# A nanobody against a bacterial HPr domain

The binder covered a largely helical face of a bacterial HPr domain-containing protein, where a nonpolar patch lay alongside a histidine-bearing loop and several charged side chains. The starting design was a 119-residue nanobody (VHH). Positions are numbered sequentially along each chain, without an antibody numbering scheme.

Target sequence: METLNVSKKVMVQNAQGLHARPADLFVKTANRYSSSIEVTKGSETVDGKSILNILTLAAEQGTELEIHAIGDDANEALAALTELFEQGFE

Starting design: QVQLVESGGGLVQAGGSLRLSCAASGSISENYIRGWYRQAPGKQRELVAAISSSGEAKYADSVKGRFTISRDNAKNTVYLQMNSLKPGDTAVYYCNLILFRGDGLLDYWGQGTQVTVSS

Modelled complex:
């Protein structure tokens, strides 16, 4: 068994950015998985399972982020989180 | 419905201090996040500080050690103490309230208060 370490760049497409409902949805989704989740904006990396940390990014529409997942279910976590961005958090 | 009223902005010399207040009218549930954001001309809005109902607070790196977020639950008010102000802190400051409810959440914003730091 190997611990997976995967990442993917995503774009914030929704008008609200990672604030309020989108931020809450991201964090709740991330917390469904055992993998560690980190989100990077530029040089700032935060814990993706913490609502205060996600809000601190202040990622607005048009921002590029990188999601990092490490753990046994990392592929599943990354896929679920990427889908949120692709659907604009709808 | 909750309304947010900001106060405490104004003109201050570099090195000075200001204290912003944001009073909420109406009932606030026990599960919330209160925040301060700012936006300078030509720049994106950025988080300055946020505090959760548990009392945990987070700050932007640019204000750590200079700004403090606090709250008075009896007055439904959140504060931003801004010390050692720099011209780069000049912006419109907005307070934000996120209320978490069983079936969703509500997101409220104040109208903003201008802070101008002169050299």
């Amino acid at each position: 068994m190997e611990t997976l370490n995967v990442s993917k760049k995503v774009m914030v497409q929704n008008a609200q950015g990672l604030h309020a409902r989108p931020a809450d949805l991201f964090v709740k989704t991330a917390n469904r998985y055992s993998s560690s989740i980190e989100v990077t904006k530029g040089s700032e990396t935060v814990d993706g399972k913490s609502i205060l940390n996600i809000l601190t990014l202040a990622a607005e529409q048009g921002t590029e982020l990188e999601i990092h997942a490490i753990g046994d279910d990392a592929n599943e976590a990354l896929a679920a989180l990427t889908e949120l961005f692709e659907q604009g958090f709808e | 419905q909750v309304q947010l009223v900001e106060s405490g902005g104004g003109l201050v010399q570099a090195g000075g201090s200001l204290r912003l207040s944001c009073a909420a009218s109406g009932s606030i549930s026990e599960n919330y996040i209160r925040g301060w954001y700012r936006q300078a001309p030509g720049k994106q809005r950025e988080l300055v500080a946020a505090i959760s109902s548990s009392g945990e607070a987070k700050y932007a790196d640019s204000v750590k050690g200079r700004f403090t977020i606090s709250r008075d639950n009896a007055k439904n008010t959140v504060y931003l103490q801004m010390n050692s102000l720099k011209p780069g802190d000049t912006a419109v400051y907005y307070c934000n309230l996120i209320l978490f409810r069983g079936d969703g959440l509500l997101d409220y914003w104040g109208q903003g208060t201008q802070v101008t730091v002169s050299s």

At the outset, the nanobody's CDR1, CDR2 and framework residue L47 covered the target's helical patch of I51, L52, L55 and T56. CDR3 lay across the target's H19, A20, R21 and D24 and also reached L55. From the framework, Y37 and W109 met the target's H19, while Q44 and R45 met its E60.

All structures and outcomes here were computed, with effects on binding inferred from models of the complex and never measured.

## A to I at position 57

The binder's A57, in CDR2, had no consistent contact with the target. With isoleucine there, the mutant was predicted to match the starting design, which was kept. I57 only grazed the target's L52, apparently too lightly for the extra nonpolar surface to matter in this setting.

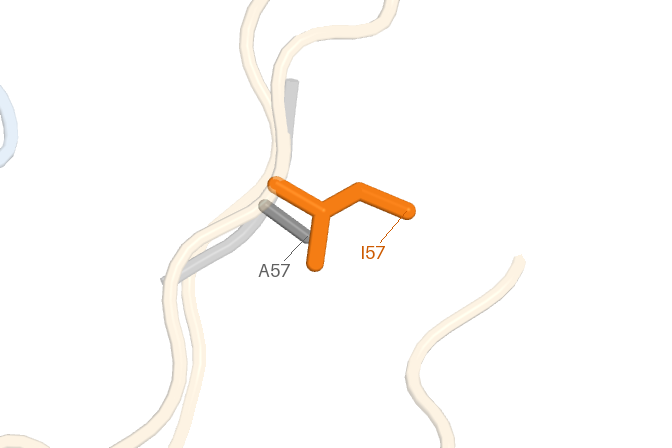
A to I at position 57, with no target residue near enough to draw; close-ups show the old side chain in gray, the new one in orange and target residues in blue. Here and below, any dashes link polar atoms that lie close in one sampled model; the text goes by what most predictions agree on, which may be fewer bonds.

## N to L at position 96 and F to N at position 100

In CDR3, N96 brushed the target's H19 and F100 rested against its D24. The computed verdict on replacing both was strongly destabilizing for binding. The mutant could not be placed reliably on the target. Losing a polar group near the histidine or an aromatic ring near the aspartate could have been responsible, but the pair did not separate the two.

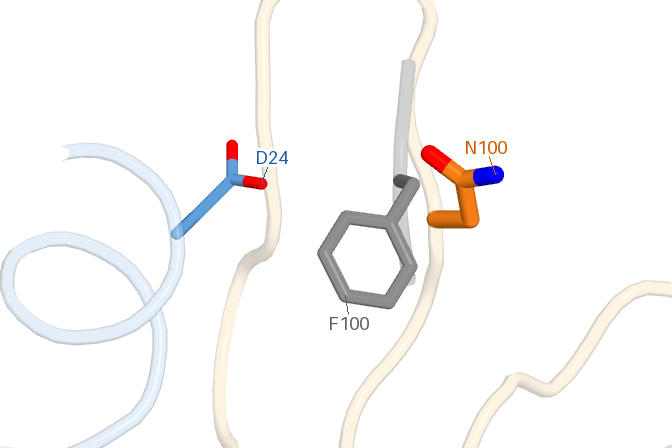
F to N at position 100, shown with the target's D24.

## I to D at position 98

The binder's I98, in CDR3, packed against the target's A20 and L55. Predicted binding with aspartate there worsened sharply. No dependable model of the complex emerged. A carboxylate between these nonpolar side chains would probably give up its water without finding a partner for its charge.

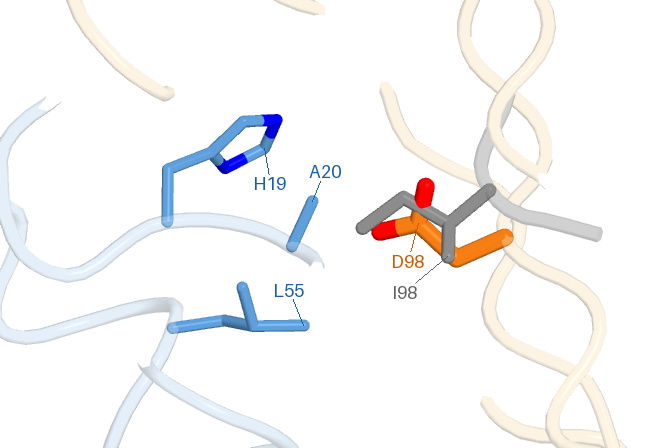
I to D at position 98, shown with the target's H19, A20 and L55.

## I to H at position 98

This mutant put histidine in place of the isoleucine that bridged the target's A20 and L55. It was predicted to bind far less strongly than the starting design. Its position on the target was uncertain, suggesting that a flat, polar ring was a poor stand-in for a branched hydrocarbon even without a full charge.

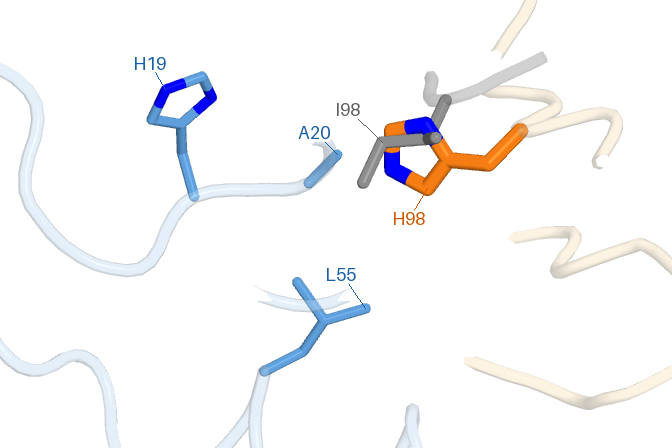
I to H at position 98, shown with the target's H19, A20 and L55.

## F to S at position 100

The binder's F100, which lay against the target's D24, became serine. Association was heavily disfavored in the prediction. S100 held no lasting contact. Elsewhere, the binder's L47 lost the target's L55 and the binder's L105 lost R21, although the binder's K58 gained the target's T56. The large ring may therefore have helped seat the surrounding interface as well as covering D24.

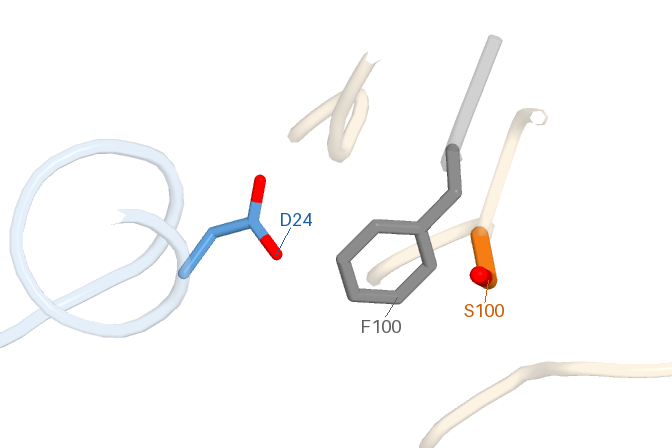
F to S at position 100, shown with the target's D24.

## S to Y at position 52

The binder's S52, in CDR2, just reached the target's L52. With tyrosine substituted, the prediction left the starting design as the better binder. Y52 still only skimmed that leucine, so the rigid ring seemed to add bulk without useful packing. The contacts did not otherwise explain the loss.

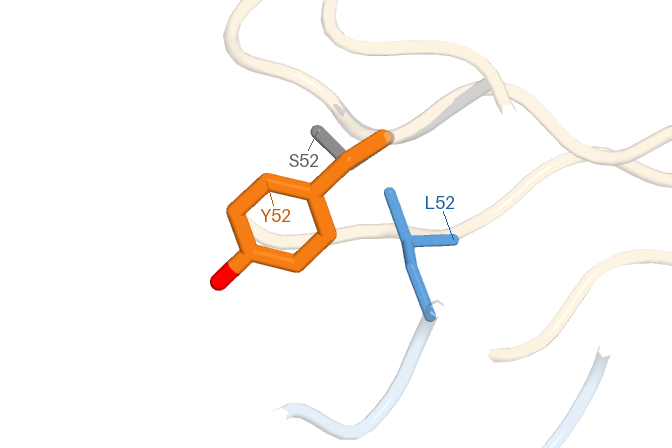
S to Y at binder position 52, shown with the target's L52.

## E to Y at position 56

The binder's E56, also in CDR2, leaned on the target's L52. Changing it to tyrosine was computed to destabilize binding. Y56 kept that contact and the binder's K58 gained the target's T56, but the binder's L47 left the target's L55, and D107 lost its hydrogen bond to the target's H19. The ring may have shifted the nanobody enough to disturb distant contacts.

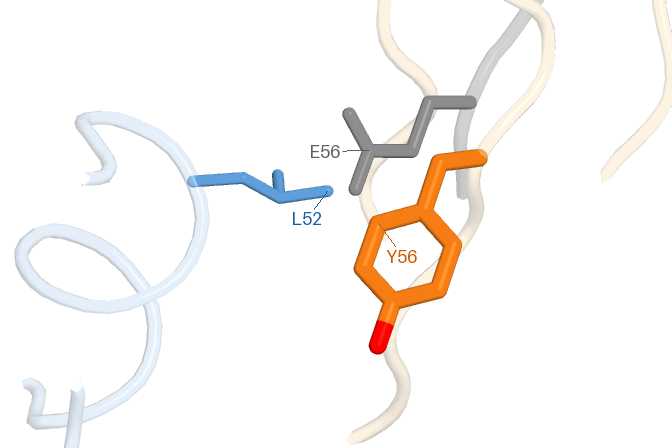
E to Y at binder position 56, shown with the target's L52.

## L to I at position 105

The binder's L105, in CDR3, packed against the target's A20 and R21. Predicted binding with isoleucine improved, and this mutant became the best design so far. I105 kept both contacts and added the target's D24, while the binder's K58 picked up the target's T56. Branching nearer the backbone probably fitted this stretch of helix better at no cost in hydrophobicity.

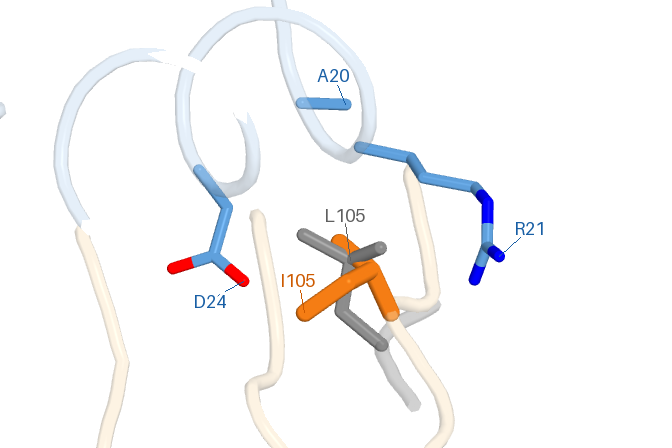
L to I at position 105, shown with the target's A20, R21 and D24.

## I to K at position 98

In the design now carrying I105, the binder's I98 touched the target's H19 as well as A20 and L55. The lysine mutant was predicted to bind much more weakly than the best design so far. No trustworthy binding arrangement was found. Lysine offers a hydrocarbon stem, but its charged tip was presumably no more welcome here than aspartate had been.

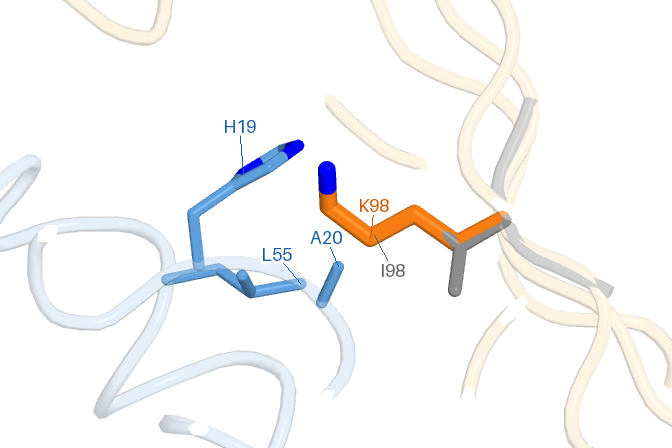
I to K at position 98, with the mutant laid onto the earlier design's pose and shown with the target's H19, A20 and L55.

## D to G at position 107

The binder's D107, in CDR3, hydrogen-bonded to the target's H19 and packed against A20. For the binder carrying glycine instead, modelled association was strongly disfavored. The complex had no reliable geometry. Glycine removed the carboxylate and would also have freed the loop's backbone, and either effect could have contributed.

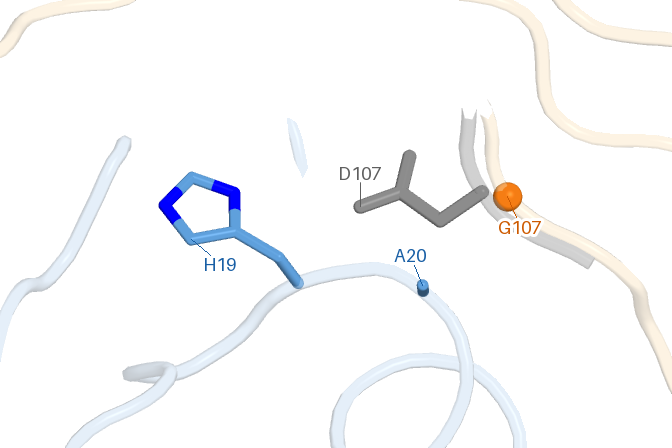
D to G at position 107, shown with the target's H19 and A20.

## A to Y at position 50 and I to L at position 98

The binder's A50, in CDR2, lightly touched the target's L52, while I98 sat against H19, A20 and L55. With both substitutions made, the best design so far was expected to remain the better binder.

Y50 hydrogen-bonded to the target's H19 and packed on L52 and L55, and L98 kept the isoleucine's partners. The binder's L47 traded the target's L55 for A58, F100 gained the target's I51, and Q44 lost its packing on the target's E60. The new contacts apparently did not pay for the rearrangement, though neither substitution could be blamed alone.

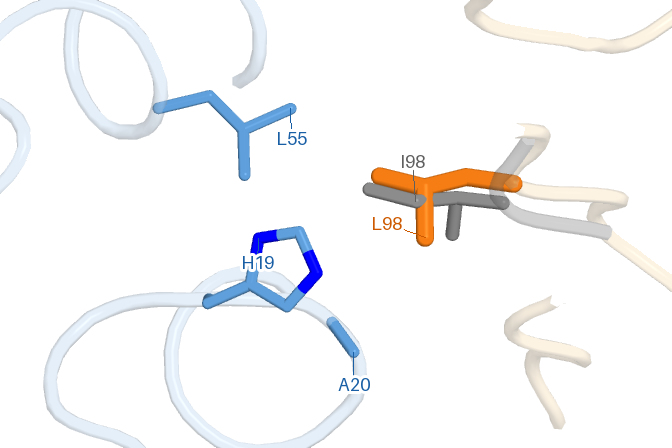
I to L at position 98, shown with the target's H19, A20 and L55.

## K to L at position 58 and D to K at position 107

The binder's K58, in CDR2, lay along the target's L52 and T56, and D107 held its hydrogen bond to the target's H19. The predicted effect of the pair was severely destabilizing. The mutant found no convincing placement. Reversing the charge at 107 was a plausible cause, given the glycine result, but the part played by L58 remained unknown.

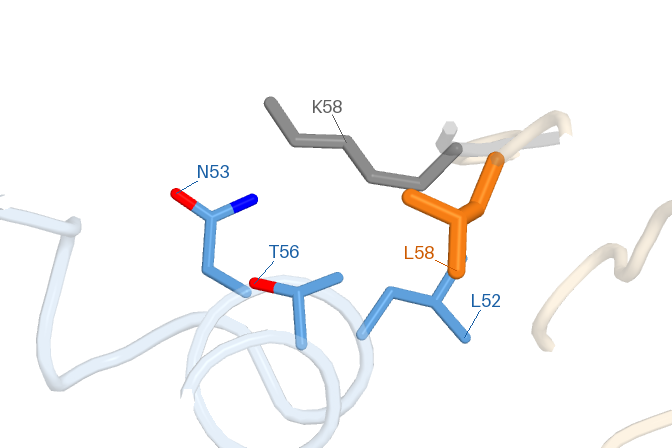
K to L at binder position 58, shown with the target's L52, N53 and T56.

## I to W at position 98

Tryptophan replaced the binder's I98 amid the target's H19, A20 and L55. Computed binding fell steeply. The bound arrangement was again unresolved. Hydrophobicity alone seemed insufficient, probably because the indole was too large for the space that isoleucine filled.

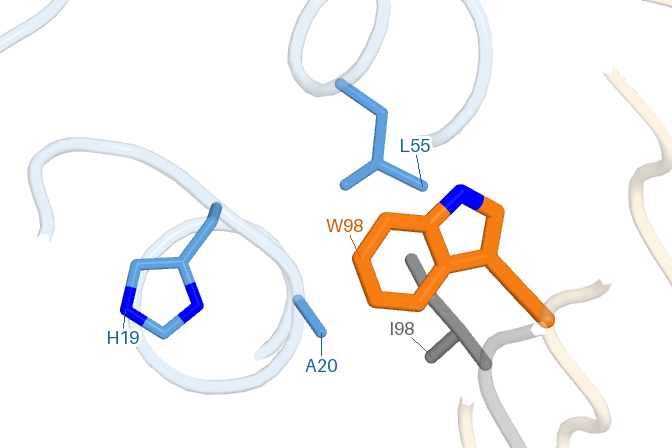
I to W at position 98, shown with the target's H19, A20 and L55.

## F to N at position 100

The binder's F100, packed against the target's D24, was changed to asparagine with no accompanying substitution. The mutant was predicted to bind less strongly than the best design so far. N100 made only glancing contact with the target's D24 and K28. As with serine, a smaller polar group seemed unable to replace the ring's broad surface, even beside charged residues.

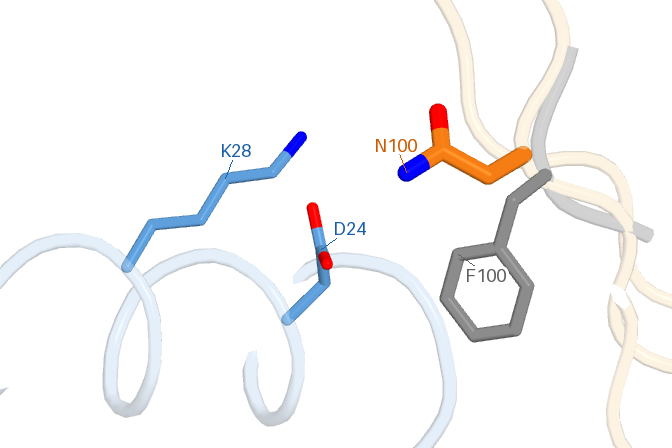
F to N at position 100, shown with the target's D24 and K28.

## S to M at position 52 and I to V at position 105

The binder's S52 scarcely met the target's L52, whereas I105 covered the target's A20, R21 and D24. For the binder carrying methionine and valine, predicted association was favored, and it became the best design so far.

M52 packed against the target's I51 and L52, V105 kept the isoleucine's partners, and the binder's K58 reached the target's N53. Flexible methionine may have settled onto the nonpolar patch as tyrosine had not, while valine preserved the branching near the backbone. Neither was tested alone, so the gain belonged to the pair.

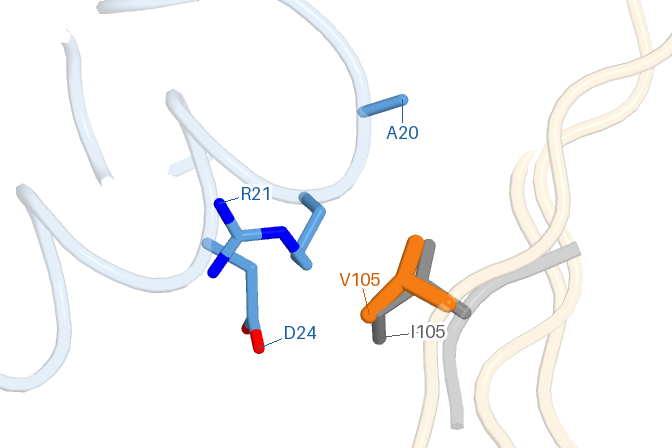
I to V at position 105, shown with the target's A20, R21 and D24.

## A to I at position 57

With M52 and V105 in place, the binder's A57 lay at the fringe of the target's L52. With isoleucine there, the best design so far was outperformed in the prediction, and the substitution was carried forward. I57 still only brushed the leucine, and the binder's K58 lost the target's N53, so the contacts did not explain the gain. The earlier neutral result suggested that the effect depended on the surrounding residues.

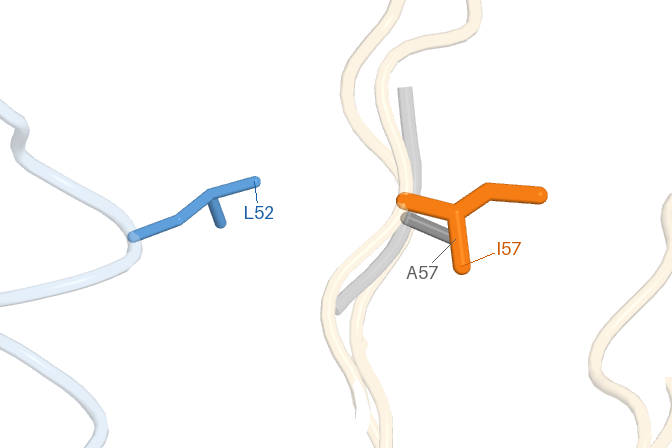
A to I at position 57, shown with the target's L52.

## I to L at position 98

The binder's I98, still against the target's H19, A20 and L55, was changed to leucine on its own. The computed verdict was destabilizing for binding, so isoleucine stayed. L98 touched the same residues, leaving no lost partner to account for the result. Since the two side chains are isomers, the position of the branch probably determined how snugly each fitted.

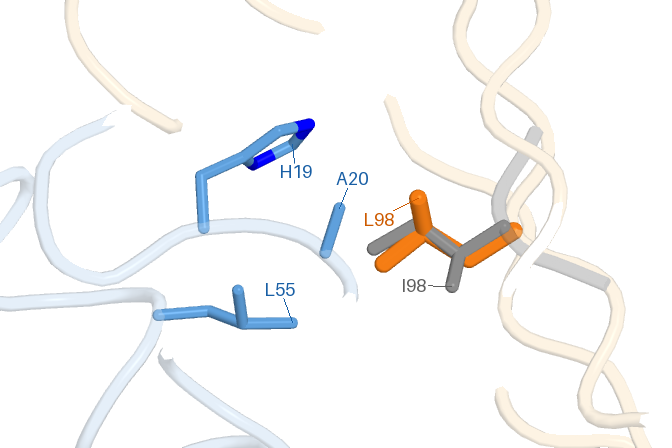
I to L at position 98, shown with the target's H19, A20 and L55.

## The resulting design and the target's preferences

The best design overall differed from the start by S to M at position 52, A to I at position 57 and L to V at position 105. It was predicted to bind far better than the starting design, with a confidently modelled interface.

Final design: QVQLVESGGGLVQAGGSLRLSCAASGSISENYIRGWYRQAPGKQRELVAAIMSSGEIKYADSVKGRFTISRDNAKNTVYLQMNSLKPGDTAVYYCNLILFRGDGVLDYWGQGTQVTVSS

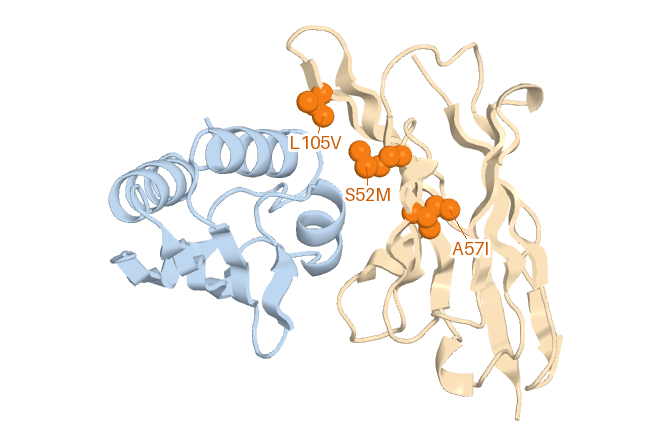
The whole final complex, with the target in pale blue, the binder in pale orange and the side chains that differ from the start as orange spheres.

The predictions favored a closely fitted CDR3. Binder position 98 called for isoleucine against the target's H19, A20 and L55, since charged, aromatic and even isomeric replacements all fared worse. Position 100 favored phenylalanine, which finally covered the target's D24 and I51, over small polar residues. Position 107 favored aspartate, hydrogen-bonded to the target's H19. At position 105, a β-branched nonpolar residue suited the target's A20, R21 and D24, with isoleucine beating leucine directly and valine succeeding as part of a pair.

Over the target's I51 and L52, the models favored methionine at binder position 52, introduced together with V105, and then isoleucine at 57. The binder's E56 and K58 remained against the target's L52. Its I33 and L47 also covered the nonpolar patch, Y37 and W109 flanked the target's H19, and Q44 hydrogen-bonded to the target's K41 and E60, though these five positions were never varied.

The predictions argued against charge or extra bulk at binder position 98, small polar groups at 100, loss of the carboxylate at 107, and tyrosine at 52 or 56. On this surface they favored aliphatic side chains of the appropriate shape over larger rings added to the nonpolar patch.